# Side chains at the interface with a copper amine oxidase N-terminal domain

A surface that mixes greasy and charged groups poses a chemical problem: a binder must cover the first without stranding the second away from water. Such a site lies on a copper amine oxidase N-terminal domain-containing protein from Paenibacillaceae.

Target sequence: MYGELNIDDMPLVSAPLLNIVNGRSEVPMRYLFELFGARVEWNKTTQTITAVKNGLSLKMTINSNIAYINGKTVHLDSPPHIIRYNTYVPLRFISESFGYEVEYNSADRSVDIWTGIMDNPSTQ

The starting design was a 67-residue helical minibinder: QRPLKKWERELALLGAENTLKNSGRTRFSPEVKRAFQRLERLADNDKATYRDIERAFDRFMRELEKQ

The two are predicted to dock like this:
């Protein structure tokens, strides 16, 4: 159930944060969008999450396999879903939507994401 | 512990609402109701931290399991 998440070679070791189920990595959405610096809007009536950064608009609905990237329909392998007080989102899909490279190592149960944020922090 | 943004608190409350729905019950003890109401108050509290939500949710789950 536990997995290790590395951002630009920096380990983010927090065992309950990376959930691995059937070869799919899931992460609490608040960590991921905070890390990427995305602005999040939530509509509780429609249970819809909108994350926006640098001309990217990602829209997802809780328990729905249908998402939108800049208004274009895409299909998720795993829907956003809530376990207890955390909302889990598909790590690879979200990270690649923001243009980041993702590598999964099944032997270590670890995921590497290359954001460039740590390489050039002055490009805020 | 930073204060959570409103969307973070509202999603945590939705988690508690879903837990009640998924229990398959329509009646809940006063203890479960009080624990849920605490989570409702935390969702409206702009000083609430993740630790506050965690504690209140753990209490809510314990009361629900006792029922």

Its helices 1 and 3 met nonpolar and aromatic target residues, including M29, V40, W42, I82 and Y85, set among the charged R30, E34, K44 and R84. All structures and outcomes were computed from modelled interfaces, and none was measured. Each round mutated the best design so far and was compared with it.

## The two helices and the N-terminal loop

Round 1 combined W7→L and F57→W, and ranked far lower than the start. In helix 1, W7 had rested against the target's M29, R30, V40 and W42; in helix 3, F57 had met target R84 and Y85. The variant had no reliable pose. Shrinking one side chain and enlarging the other could each have spoiled the fit.

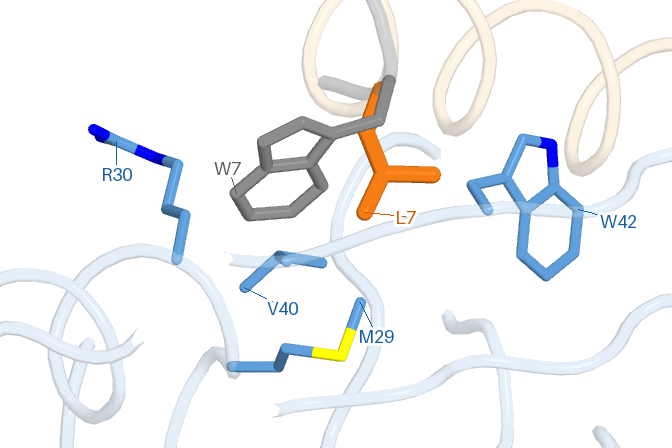
W7→L is overlaid on the earlier pose near M29, R30, V40 and W42, with the old side chain gray, the new one orange and target residues blue. Dashes in these pictures mark polar contacts in a single prediction; the text goes by what most predictions agree on, which may be fewer bonds.

In round 2, L14→F with D58→I underperformed badly in silico. L14, in helix 1, had touched target W42, Q47 and I82, while D58, in helix 3, had formed a salt bridge with target R84. Isoleucine cannot pair with a charge, and phenylalanine needs more room, but with no dependable model the two effects could not be separated.

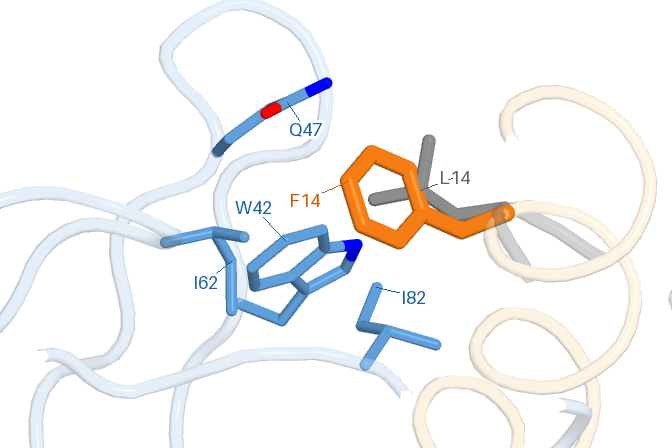
L14→F is overlaid on the earlier pose beside target W42, Q47, I62 and I82.

R2→N, in round 3, scored below the start. This loop arginine had paired with the target's E34, although it also lay near the like-charged R30. The shorter, neutral asparagine made no lasting contact, suggesting that the attraction had been worth more than the repulsion cost.

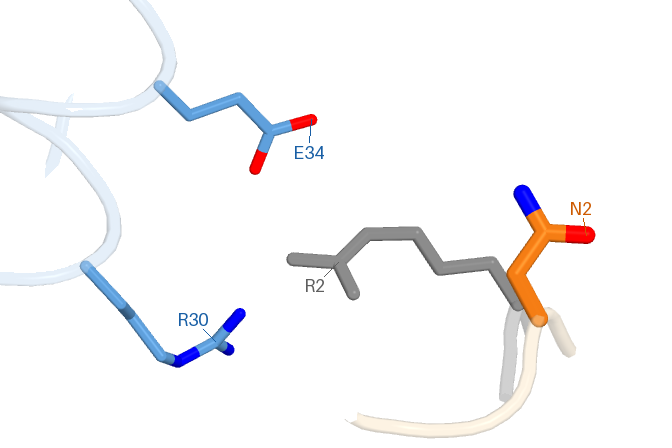
R2→N is shown with target R30 and E34.

Round 4 introduced N18→Q, which ranked higher and became the best design so far. At this helix 1 position, asparagine had only grazed target I82; glutamine, one methylene longer, brushed target N63 as well. Extra reach may have helped, though such faint contacts explain little.

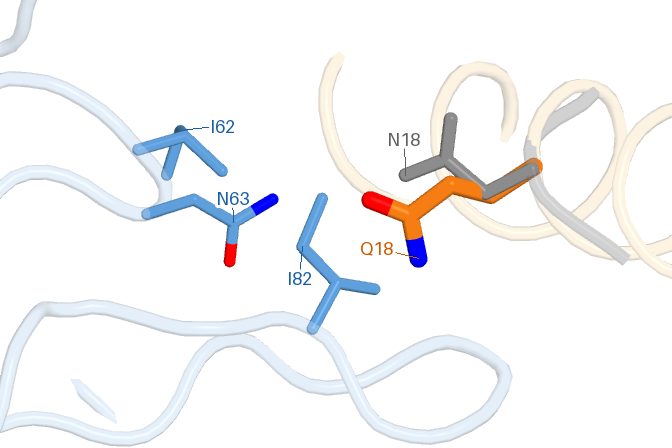
N18→Q is shown with target I62, N63 and I82.

## The surface around target I82 and Y85

The pair E10→W and G15→D, in round 5, was greatly inferior by the score. Both lie in helix 1, where E10 had leaned on target W42 and G15 had just reached target I82 and R84. No convincing complex emerged. Both mutations added bulk, and either might have crowded the interface.

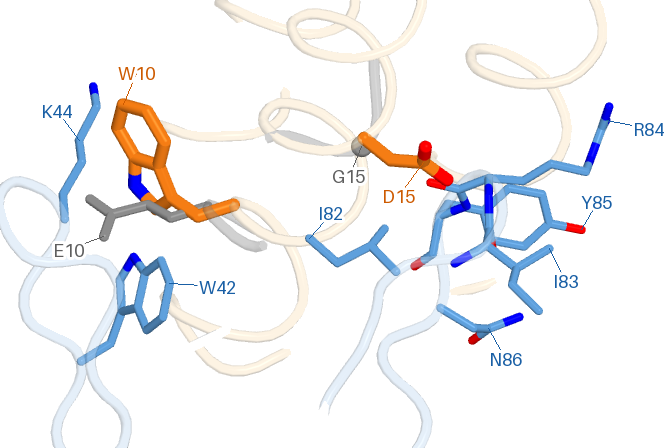
G15→D and E10→W are overlaid on the earlier pose near target W42, K44, I82, R84 and Y85.

Round 6 joined A12→I to Y50→K and scored far below the best design so far. A12, in helix 1, had sat against target Y85. Y50, in helix 3, had contacted target R30 and Y85 and hydrogen-bonded to N86. The new pose was uncertain; a branched side chain at 12 or a positive charge beside the target's R30 were both plausible causes.

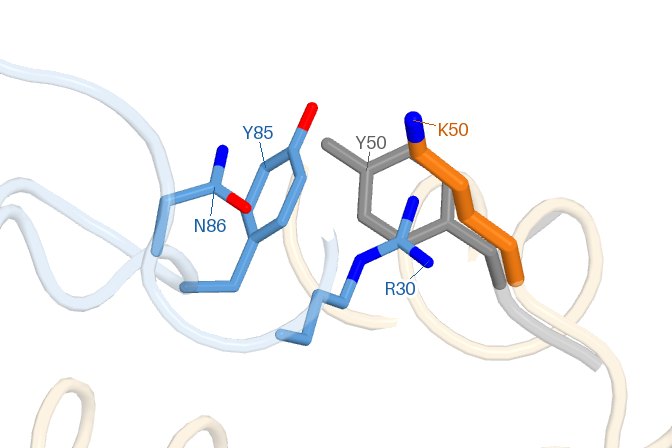
Y50→K is overlaid on the earlier pose beside target R30, Y85 and N86.

With R2→H and E54→N, round 7 ranked much lower. R2 had held its salt bridge to target E34, and helix 3's E54 had packed against and hydrogen-bonded to target Y85. Both replacements were shorter and largely uncharged, so either contact may have gone, but the variant could not be placed with confidence.

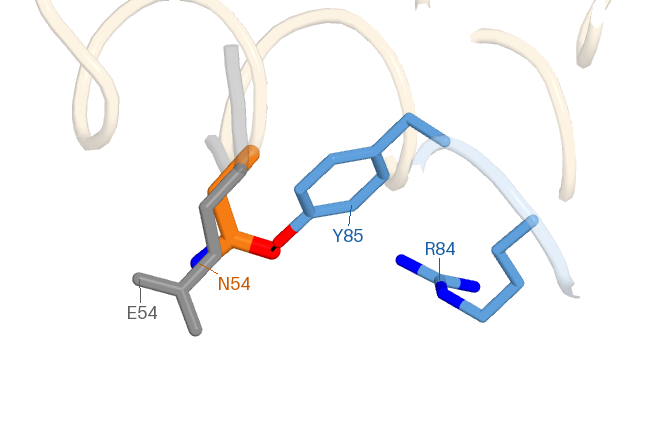
E54→N is shown with target R84 and Y85.

Round 8 made Y50→T alone, scored about level, and was not carried forward. Threonine gave up the tyrosine's contacts with target Y85 and N86 and merely skimmed R30. The ring and its hydrogen bond therefore seemed to have contributed little on balance.

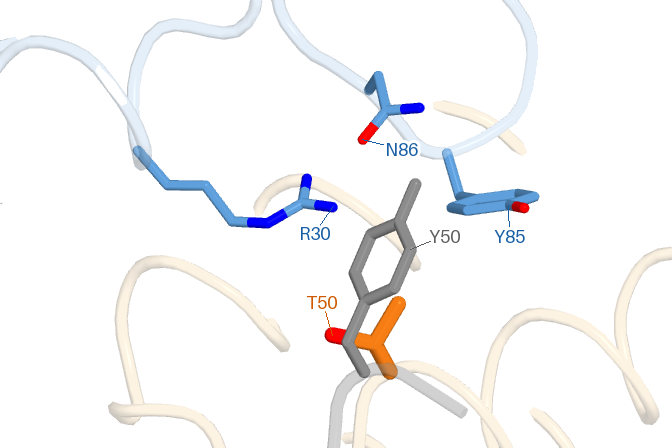
Y50→T is shown with target R30, Y85 and N86.

G15→S, in round 9, underperformed by a wide margin in silico. Glycine had lain close to target I82 and R84, and even this small addition left no trustworthy pose. The helix probably approached too closely there to admit a side chain, which would also fit the earlier result involving G15→D.

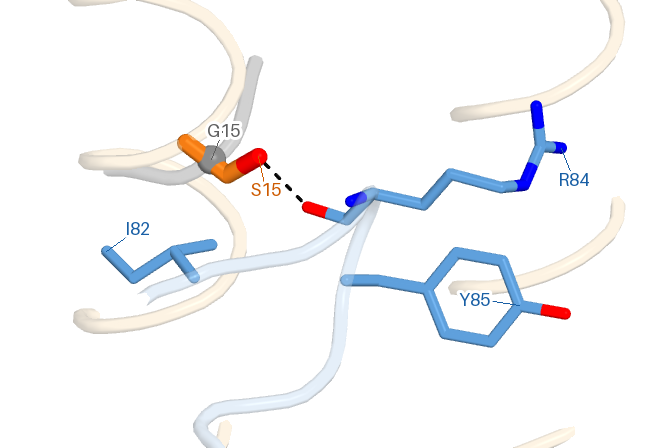
G15→S is shown with target I82, R84 and Y85.

In round 10, Y50→E was superior by the score and joined Q18 in the best design so far. Glutamate lost the hydrogen bond to target N86 but still packed against R30 and Y85, and it added a salt bridge to R30. Since threonine had made little difference, the gain most likely came from the complementary charge.

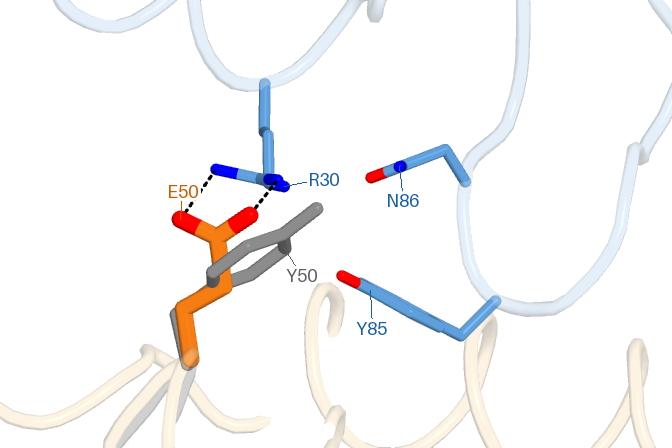
Y50→E is shown with target R30, Y85 and N86.

## The contacts with target E34, R84 and Y85

Round 11 tried R2→Y, which ranked lower. A hydrogen bond replaced arginine's packing and salt bridge with target E34. Elsewhere, binder E10 gained a hydrogen bond to target W42 and binder L11 reached target I62, while binder E50 left target Y85. As with asparagine, a neutral side chain appeared to be a poor substitute for the charge.

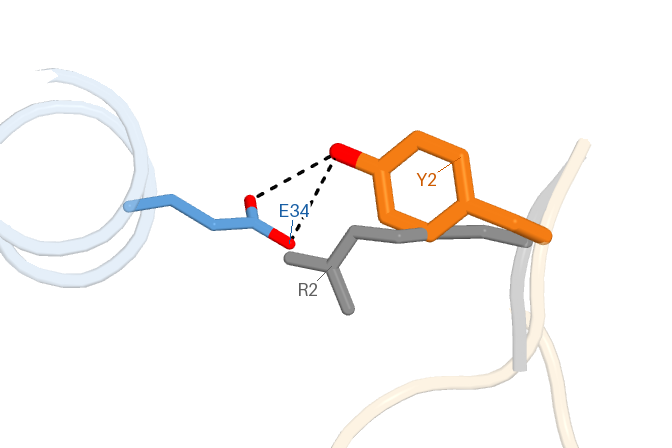
R2→Y is shown with target E34.

F57→V scored below the best design so far in round 12. Phenylalanine had spanned target R84 and Y85, whereas valine reached only R84. New contacts from binder E10, L11 and E50 to target W42, I62 and Y85, respectively, apparently did not make up for the missing ring.

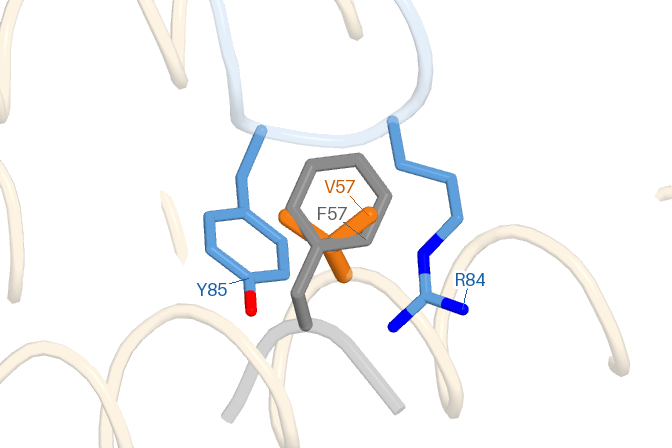
F57→V is shown with target R84 and Y85.

Round 13 paired E50→I with E54→A and was far inferior by the score. Both glutamates had lain against target Y85, and E50 had also packed against and paired with R30. No pose was reliable. Losing that charge pair may have mattered, but so may the shortening at 54.

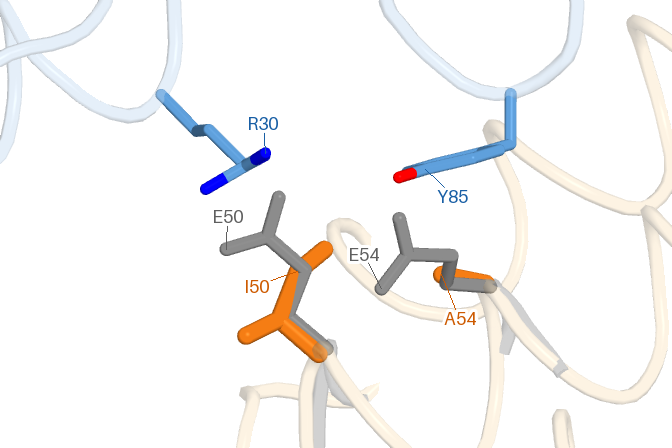
E50→I and E54→A are overlaid on the earlier pose near target R30 and Y85.

## The target-facing side of helix 1

In round 14, E8→D together with L14→E outperformed the best design so far in silico and replaced it. E8 had only packed against target R30; D8 also formed a salt bridge with it, despite nearing the like-charged E34. E14 kept leucine's contacts with target W42 and I82, hydrogen-bonded to Q47 and paired with K44. Its methylenes could thus cover nonpolar surface while its carboxylate met polar neighbors.

Binder E17 also paired with target K44, and binder E50 traded its contact with target Y85 for a hydrogen bond to Y31. Binder R2 lost its bridge to target E34, and binder W7 its contact with target W42. The new charge pairs plausibly outweighed these losses, though neither mutation could be credited alone.

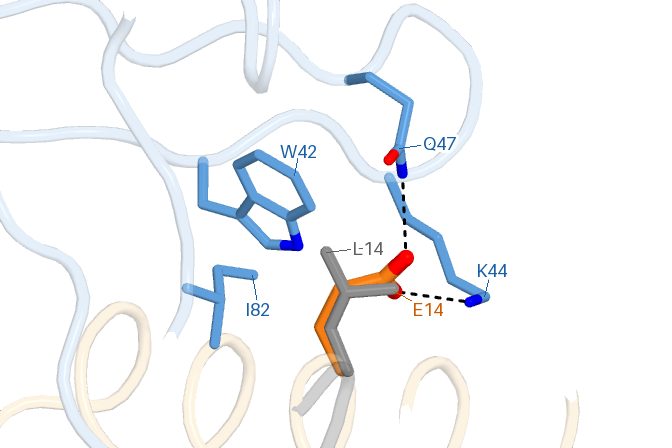
L14→E is shown with target W42, K44, Q47 and I82.

W7→D with Q18→I, in round 15, ranked far lower. W7 had covered target M29, R30 and V40, while Q18 had lightly touched target Q47, I62 and I82. The variant lacked a credible pose. Aspartate could hardly cover that largely nonpolar patch, although isoleucine may have contributed too.

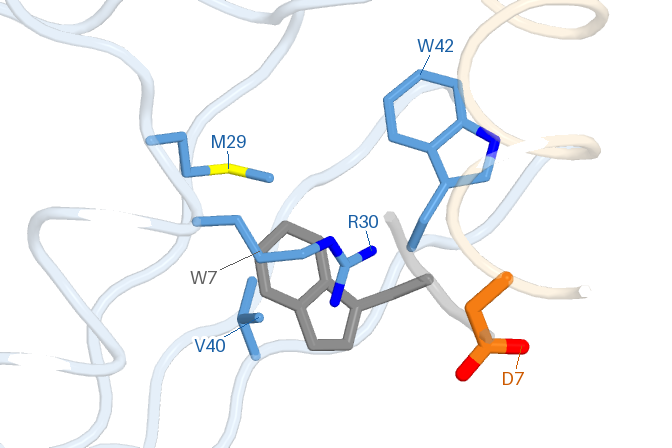
W7→D is overlaid on the earlier pose near target M29, R30, V40 and W42.

Round 16 made A12→F and scored below the best design so far. Phenylalanine contacted target Y85, as alanine had. Binder R2 regained its bridge to target E34, and binder D8 moved clear of that residue's like charge. These contacts did not explain the drop; the larger ring may have fitted awkwardly.

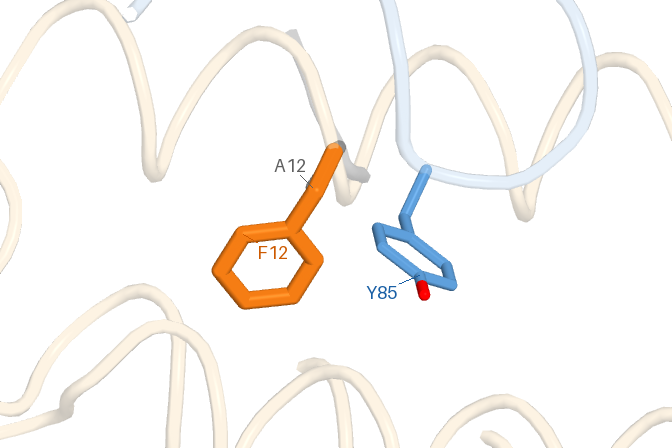
A12→F is shown with target Y85.

## The whole interface

The overall best came from round 14 and carried E8→D, L14→E, N18→Q and Y50→E. It ranked far higher than the start, with a confidently predicted interface.

Final sequence: QRPLKKWDRELALEGAEQTLKNSGRTRFSPEVKRAFQRLERLADNDKATERDIERAFDRFMRELEKQ

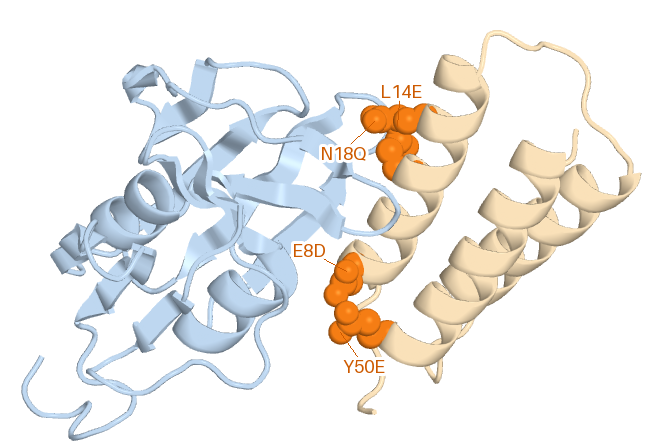
The final complex is shown with the target pale blue, the binder pale orange and side chains that differ from the start as orange spheres.

The predictions favored acidic side chains facing the target's basic residues: binder D8 and E50 at R30, and E14 and E17 at K44. Binder D58 also paired with target R84. Of these, only E50 was tested alone.

They also favored keeping the packing residues: binder W7 over target M29, R30 and V40, and binder F57 against target R84 and Y85, though W7 was changed only in double mutants. Binder E10 and L11 covered target W42, and binder I53 and E54 lay against target Y85. Glycine was preferred at binder position 15, alanine at 12 and glutamine at 18.

The changes to avoid, by these predictions, were added bulk at binder positions 12 and 15, a smaller side chain at 57, and neutral replacements for R2, although its salt bridge was absent from the final model.